Biochemist: The target is the DUF1330 domain-containing protein from a species of Aliiglaciecola: MRKENKMTQQHPVHVLAQLRIEDKETFMEHYIKPLQRINSRHEVEVVSASFDIDVIEGDAHHNMTAILKFPSRQVFDAWYADDEYQPLIKIRKRLSDPKTASLICINPGMEVQQDAN

The starting binder is a nanobody, numbered sequentially along its chain: DVQLVESGGGLVQAGGSLRVSCAASGRIFSYIAMGWFRQAPGKEREFVAAISLRGGSTYYADSVKGRFTISRDSAKNTVYLQMNSLKPEDTAVYYCAAFYFVLDPKKLKASEVSYWGQGTQVTVSS

The two are predicted to dock like this:
Amino acid sequence: MRKENKMTQQHPVHVLAQLRIEDKETFMEHYIKPLQRINSRHEVEVVSASFDIDVIEGDAHHNMTAILKFPSRQVFDAWYADDEYQPLIKIRKRLSDPKTASLICINPGMEVQQDAN
Amino acid sequence: DVQLVESGGGLVQAGGSLRVSCAASGRIFSYIAMGWFRQAPGKEREFVAAISLRGGSTYYADSVKGRFTISRDSAKNTVYLQMNSLKPEDTAVYYCAAFYFVLDPKKLKASEVSYWGQGTQVTVSS
Repeated sequence: MRKENKMTQQHPVHVLAQLRIEDKETFMEHYIKPLQRINSRHEVEVVSASFDIDVIEGDAHHNMTAILKFPSRQVFDAWYADDEYQPLIKIRKRLSDPKTASLICINPGMEVQQDAN
Repeated sequence: DVQLVESGGGLVQAGGSLRVSCAASGRIFSYIAMGWFRQAPGKEREFVAAISLRGGSTYYADSVKGRFTISRDSAKNTVYLQMNSLKPEDTAVYYCAAFYFVLDPKKLKASEVSYWGQGTQVTVSS
């Protein structure tokens, strides 16, 4: 019984985006706003997103950090491969410093043993 | 897509209280905040209050701070604005707003709103 639920046992993944964006208004208008429609069809959760970043330790060259959550790696892969997202990827890369930009997918770790409540 | 439906507007005497509600439906979990703007006749929409959908942090315009309280019921995807000590200057159409991303949470702008509700009229009589 429990093993037959593989398709419904999804392990969420988190995605960390770290970018340096100088033209914030163009980023909002030409990347963030169009992205909303794409994100709505892929069950993307915005966990946190900010241009207000304090560096506690180390050197950080980015000025924007976003944490996204996807219900599974497969959903993240589908989101990243979305045909309507491809032009937005180009816009994001054009507006960001390529030497400091990163987009990483944090795959699930060990199973959590705590109760959901 | 997100739909926002306001309710609870009406007529109230100065010094009175009123509570407006905004029920959200759709994929609201893709958004980081909900809030309220208002528009008096002949004026632009101005920020009133907002609440973060995850951490529950609240933000208020100076003109309403201490009188208005924003809160939410996450089980019902509903945001409330409790308006106390109302003044005639609070008369406006109150619009619910959802934010996908904001540049500065301390300076929320109408241009950053992703979805608007239809508005609910609040009238404060002398």

Structural biologist: The structures and binding effects are all computed, so experiments might show something different.

Biochemist: What does Arg54Lys/Tyr100Asp do to the nanobody?

Structural biologist: Predicted affinity falls. In the starting design, CDR2's Arg54 forms a salt bridge with target Glu45 and hydrogen-bonds to the backbone of Val46 and Val47. CDR3's Tyr100 lies against target Ile32, Gln36, Asn39 and Val46. Lysine offers fewer hydrogen-bond donors, and aspartate puts a charge beside hydrophobic groups. Either could hurt, but the mutant cannot be placed reliably.

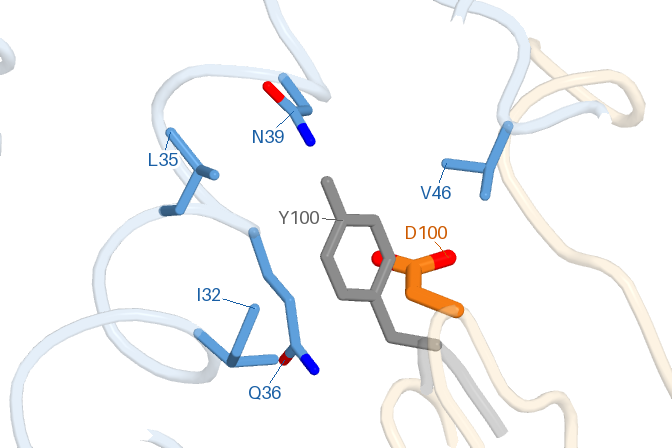
Tyr100Asp near target Ile32, Gln36, Asn39 and Val46, with the old side chain gray, the new one orange and target residues blue. Throughout, dashed lines are the polar contacts of just the one model drawn; a bond that most other predictions lack is treated as absent in the text.

Biochemist: How about Arg27Gly/Tyr100His?

Structural biologist: This lowers predicted affinity too. Arg27, in CDR1, rests on target Ser40 and hydrogen-bonds to its backbone, which glycine has no side chain to do. Histidine may also fail to reproduce Tyr100's hydrogen bond to target Asn39. With the mutant's position uncertain, neither change can be singled out.

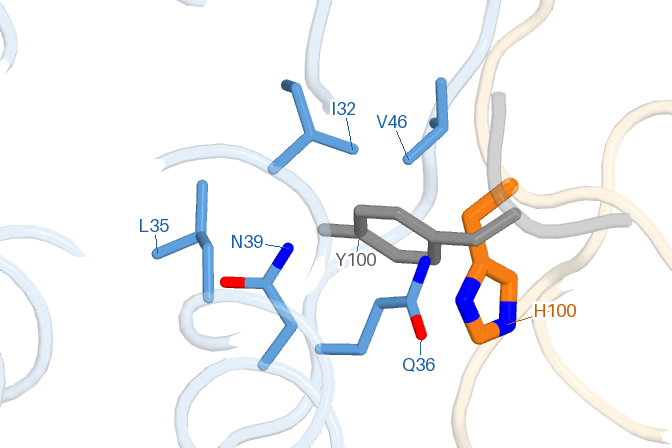
Tyr100His beside target Ile32, Gln36, Asn39 and Val46.

Biochemist: And Val102Thr/Ser114Asp, both in CDR3?

Structural biologist: Again, predicted affinity drops. Val102 has no consistent contact with the target, while Ser114 hydrogen-bonds to target Gln36. Aspartate might disturb that bond, or threonine might alter the loop, but there is no trustworthy pose to tell us.

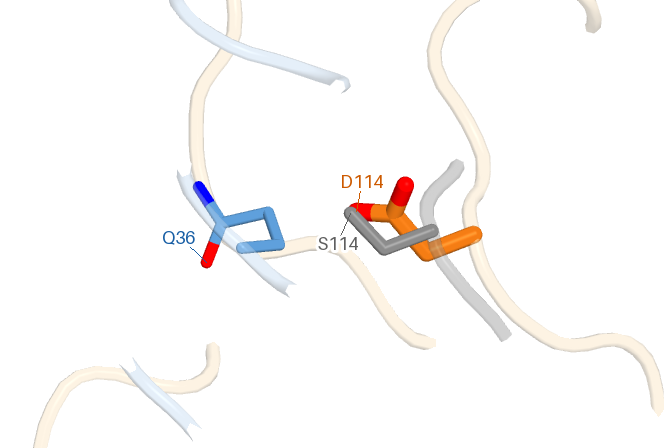
Ser114Asp next to target Gln36.

Biochemist: What happens with Phe29Tyr alone?

Structural biologist: Predicted affinity is essentially unchanged, so the starting design remains the current lead. Phe29, in CDR1, leans against target Glu45. Tyrosine keeps the ring and adds a hydroxyl that seems to bring no benefit, though its contacts are uncertain.

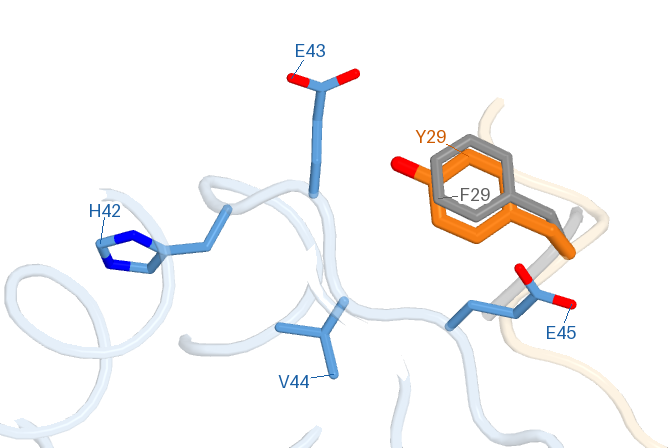
Phe29Tyr alongside target His42, Glu43, Val44 and Glu45.

Biochemist: What about Ser30Leu/Phe101Val?

Structural biologist: The pair brings predicted affinity down. Ser30, in CDR1, hydrogen-bonds to the backbone of target Val44. Phe101, in CDR3, occupies a hydrophobic patch formed by the target's helical Met28 and Ile32 together with Ala49, Phe51 and Met64. Leucine lacks serine's hydroxyl, and valine may be too short to fill the patch. Both are inferences, since no dependable pose emerges.

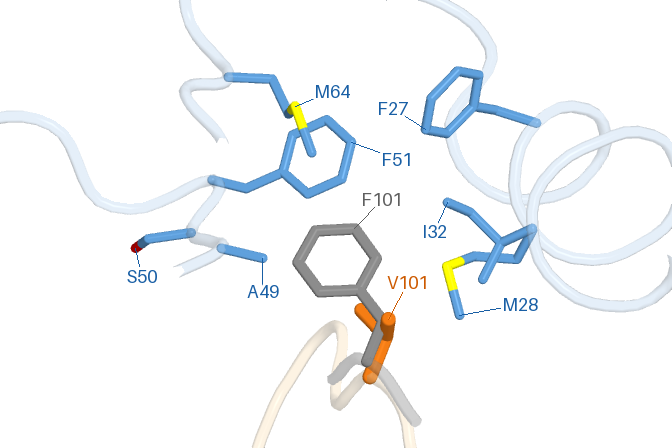
Phe101Val among target Met28, Ile32, Ala49, Phe51 and Met64.

Biochemist: How does Phe101Leu/Leu103Ile fare?

Structural biologist: Predicted affinity rises, and this mutant becomes the current lead. Leu101 keeps target Met28, Ile32, Ala49 and Phe51, giving up Met64 but adding Phe27 and Ser50. Ile103 retains the contacts with target Met28 and Phe51 and extends to Lys24 and Glu25.

Elsewhere, binder Arg54 loses its salt bridge to Glu45 and its packing against Val47, and binder Ser111 loses a backbone hydrogen bond to Lys33. A better fit of the two aliphatic side chains may outweigh those losses, although the credit belongs to the pair.

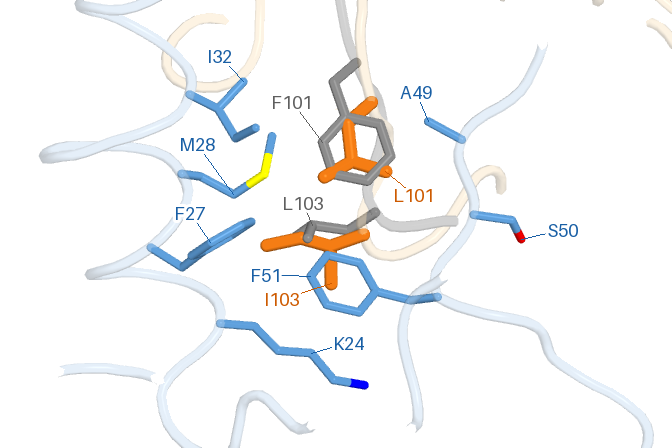
Phe101Leu/Leu103Ile against target Lys24, Phe27, Met28, Ile32 and Phe51.

Biochemist: On that background, what does Leu101Met/Ser114Tyr do?

Structural biologist: It reduces predicted affinity. Methionine is hydrophobic, but longer and more flexible than leucine, so it may sit less snugly in the patch. Ser114 now only grazes target Ile32 and Gln36, and tyrosine could crowd that helix. The modelled complex is too uncertain to separate these possibilities.

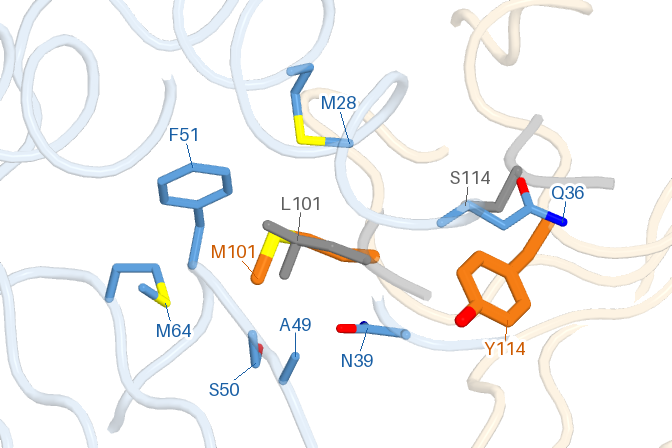
Leu101Met/Ser114Tyr with target Met28, Gln36, Asn39, Phe51 and Met64.

Biochemist: And Tyr100Val by itself?

Structural biologist: Predicted affinity holds about level, and the current lead stays. Valine touches target Gln36 and Val46, just as tyrosine does in the current lead, although binder Arg27 loses its hydrogen bond to the Ser40 backbone. The aromatic ring appears dispensable here.

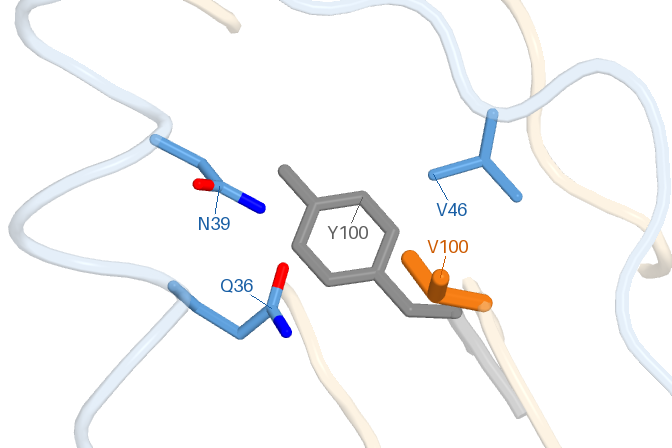
Tyr100Val near target Gln36, Asn39 and Val46.

Biochemist: What comes of Ser30Tyr/Leu101Arg?

Structural biologist: A steep fall in predicted affinity. In the current lead, Ser30 hydrogen-bonds to the backbone of target Val46, where a bulky ring may not fit. Arginine would bring a charge into Leu101's hydrophobic surroundings, which is usually costly. That is a plausible cause, but the mutations come together and the pose is unreliable.

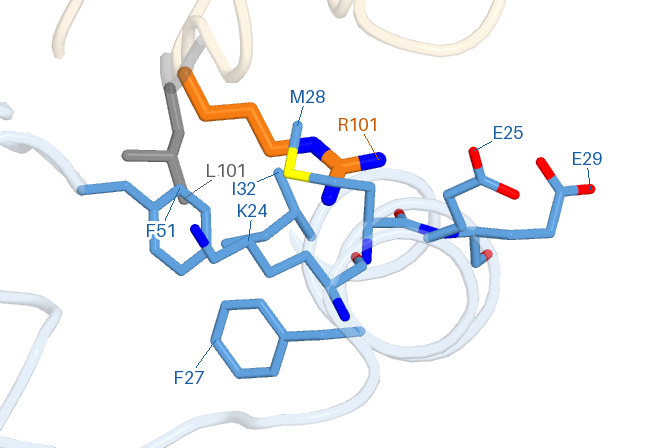
Leu101Arg, laid onto the earlier design's pose, near target Phe27, Met28, Ile32 and Phe51.

Biochemist: How does Ser30Trp/Leu101Phe compare with the current lead?

Structural biologist: Its predicted affinity is lower. Trp30 rests against target Glu45, replacing serine's hydrogen bond to Val46. Phe101 keeps all of leucine's partners and adds target Met64. Binder Arg27 even gains a salt bridge to Glu43, and binder Ser114 a hydrogen bond to Gln36. The contacts don't readily explain the decline, though the lost backbone bond may contribute.

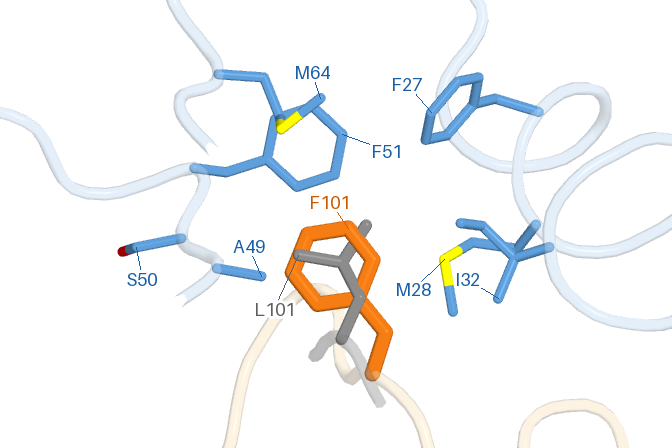
Leu101Phe among target Phe27, Met28, Ile32, Phe51 and Met64.

Biochemist: What about Ile103Phe?

Structural biologist: Predicted affinity falls sharply. Ile103 nestles against target Lys24, Glu25, Met28 and Phe51, and with phenylalanine the nanobody has no convincing placement. Since this is the only mutation, the site seems to care about shape as well as hydrophobicity, and a broad, rigid ring probably fits poorly.

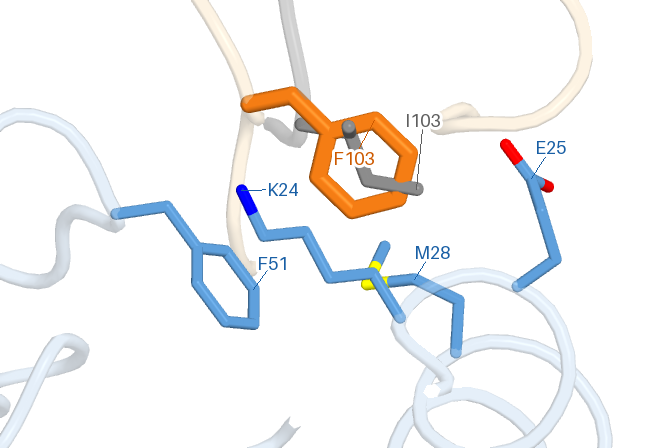
Ile103Phe beside target Lys24, Glu25, Met28 and Phe51.

Biochemist: And Leu101Tyr alone?

Structural biologist: There is a large drop in predicted affinity, with no clear pose. Leucine sits among target Phe27, Met28, Ile32, Ala49, Ser50 and Phe51. Phenylalanine can occupy this patch, so the ring alone is unlikely to be the whole problem. I suspect tyrosine's hydroxyl, which adds length and would need a hydrogen-bond partner in largely nonpolar surroundings.

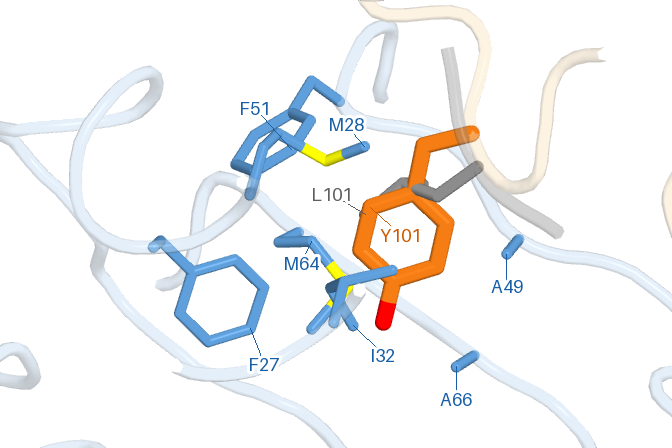
Leu101Tyr with target Phe27, Met28, Ile32, Phe51, Met64 and Ala66.

Biochemist: What is the effect of Ser30Gly/Val102Leu?

Structural biologist: Predicted affinity plunges. Glycine removes the hydroxyl that can bond to the target's Val46 backbone, and may loosen CDR1. Val102 merely brushes target Phe51, but it lies between Leu101 and Ile103, so changing it could shift both. Without a credible pose, I can't apportion the loss.

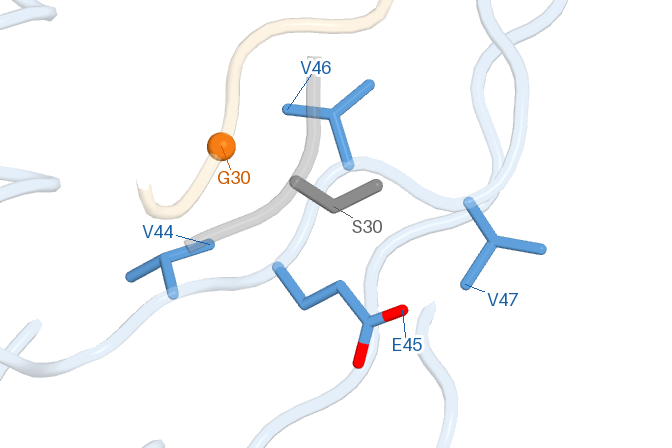
Ser30Gly next to target Val44, Glu45, Val46 and Val47.

Biochemist: How does Phe29Ser/Glu112Asp do?

Structural biologist: It raises predicted affinity and takes over as the current lead. Phe29 had only a glancing contact with target Val44. Ser29 lies against Glu45 and makes a backbone-to-backbone hydrogen bond with Val46, so a smaller residue may let CDR1 approach that target strand more closely.

In CDR3, the shorter Asp112 keeps little of glutamate's contact with target Met28, while binder Ser111 regains its backbone bond to Lys33. The strand pairing is an appealing explanation, but neither mutation appears alone.

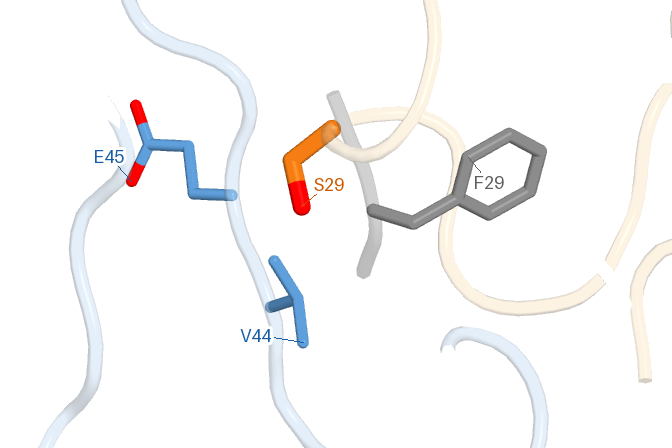
Phe29Ser alongside target Val44 and Glu45.

Biochemist: From there, what does Ser29Gly/Leu101Pro give?

Structural biologist: Much lower predicted affinity, and no settled pose. Glycine could still make Ser29's backbone bond to target Val46, but its flexibility may make the pairing less favorable. Proline restricts the CDR3 backbone and lacks leucine's reach toward target Met28, Ile32 and Phe51. Both contact regions may be suffering.

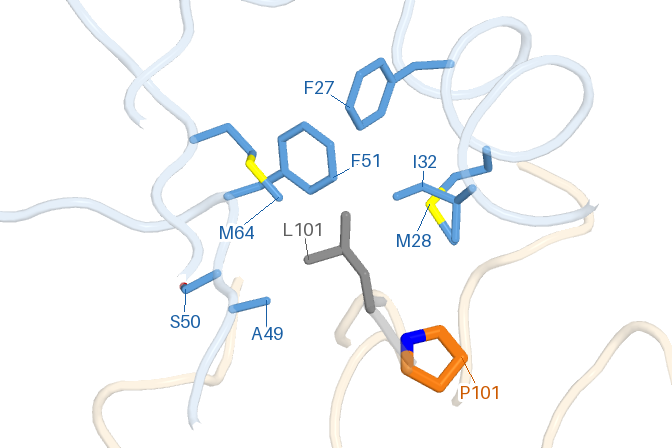
Leu101Pro among target Met28, Ile32, Ala49, Phe51 and Met64.

Biochemist: What happens with Tyr100Gly?

Structural biologist: Predicted affinity rises substantially, making this the current lead. Tyr100 lay against target Ile32, Leu35, Gln36 and Val46, whereas glycine scarcely reaches Ile32 and Gln36. The new contacts come from CDR1: Ser30 hydrogen-bonds to target Gln36 and touches Asn39, and Tyr31 settles against Gln36. Binder Arg54 loses its bond to the Val47 backbone, and Leu101 its contact with Ser50.

Biochemist: Why would removing a side chain help?

Structural biologist: It probably makes room for CDR1 to meet the helix, or lets CDR3 bend more comfortably. Valine, which made little difference in an earlier background, may still be too bulky or stiff. Aspartate and histidine also retain side chains, though their accompanying mutations cloud the comparison.

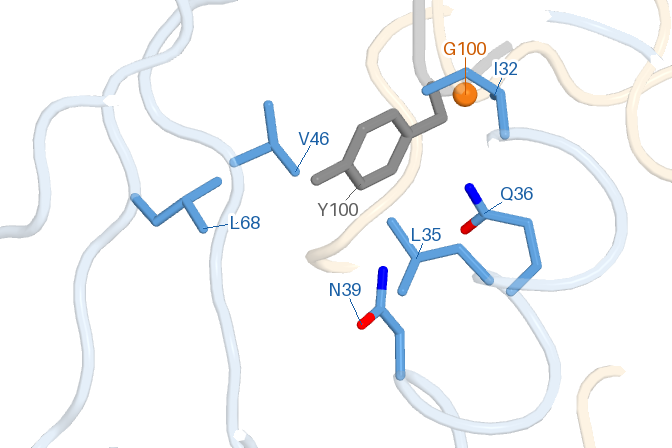
Tyr100Gly near target Ile32, Leu35, Gln36, Asn39 and Val46.

Biochemist: And Tyr31Gln/Ser114Gly?

Structural biologist: Predicted affinity goes down. Gln31 hydrogen-bonds to target Gln36 in place of tyrosine's packing, and Gly114 loses serine's faint contacts with target Ile32 and Lys33. Binder Ser30 lets go of Gln36 and Asn39, and binder Arg27 loses a bond to the His42 backbone. Arg27, Arg54 and Leu101 pick up other contacts, but these apparently don't compensate for the rearrangement around Gln36.

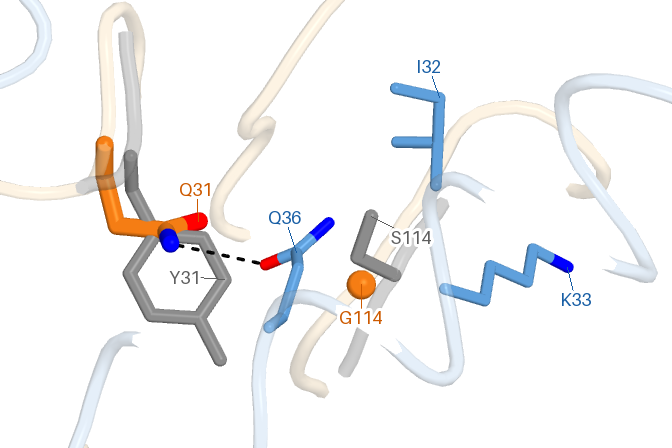
Tyr31Gln/Ser114Gly beside target Ile32, Lys33 and Gln36.

Biochemist: Which design comes out best overall?

Structural biologist: The one carrying Phe29Ser/Tyr100Gly/Phe101Leu/Leu103Ile/Glu112Asp. Its predicted affinity is far above that of the start, and its interface is modelled with confidence. Its sequence is: DVQLVESGGGLVQAGGSLRVSCAASGRISSYIAMGWFRQAPGKEREFVAAISLRGGSTYYADSVKGRFTISRDSAKNTVYLQMNSLKPEDTAVYYCAAFGLVIDPKKLKASDVSYWGQGTQVTVSS

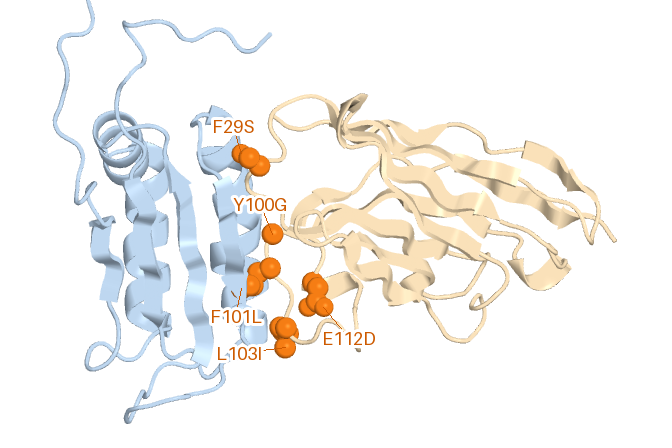
The whole final complex, with the target pale blue, the binder pale orange and side chains that differ from the start as orange spheres.

Biochemist: So what does this target want from a binder?

Structural biologist: The predictions favor medium-sized aliphatic side chains on its hydrophobic patch: binder Leu101 against target Phe27, Met28, Ile32, Ala49 and Phe51, with Ile103 covering Lys24, Glu25, Met28 and Phe51. Beside them, position 100 does best as glycine.

They also favor small polar residues at binder positions 29 and 30. Ser29 pairs with the target's Val46 backbone, while Ser30 and the aromatic Tyr31 engage Gln36. Around these, binder Arg27 bonds to the backbone of Ser40 and His42, Arg54 to that of Val46, and Ser111 to Lys33, while Lys109 forms a salt bridge with Glu25.

The clearest things to avoid are tyrosine at binder position 101 and phenylalanine at 103. Charge or proline at 101, and replacing Ser30, also look unfavorable, though that evidence comes from paired mutations. Overall, predicted affinity seems to depend more on a close fit than on large side chains.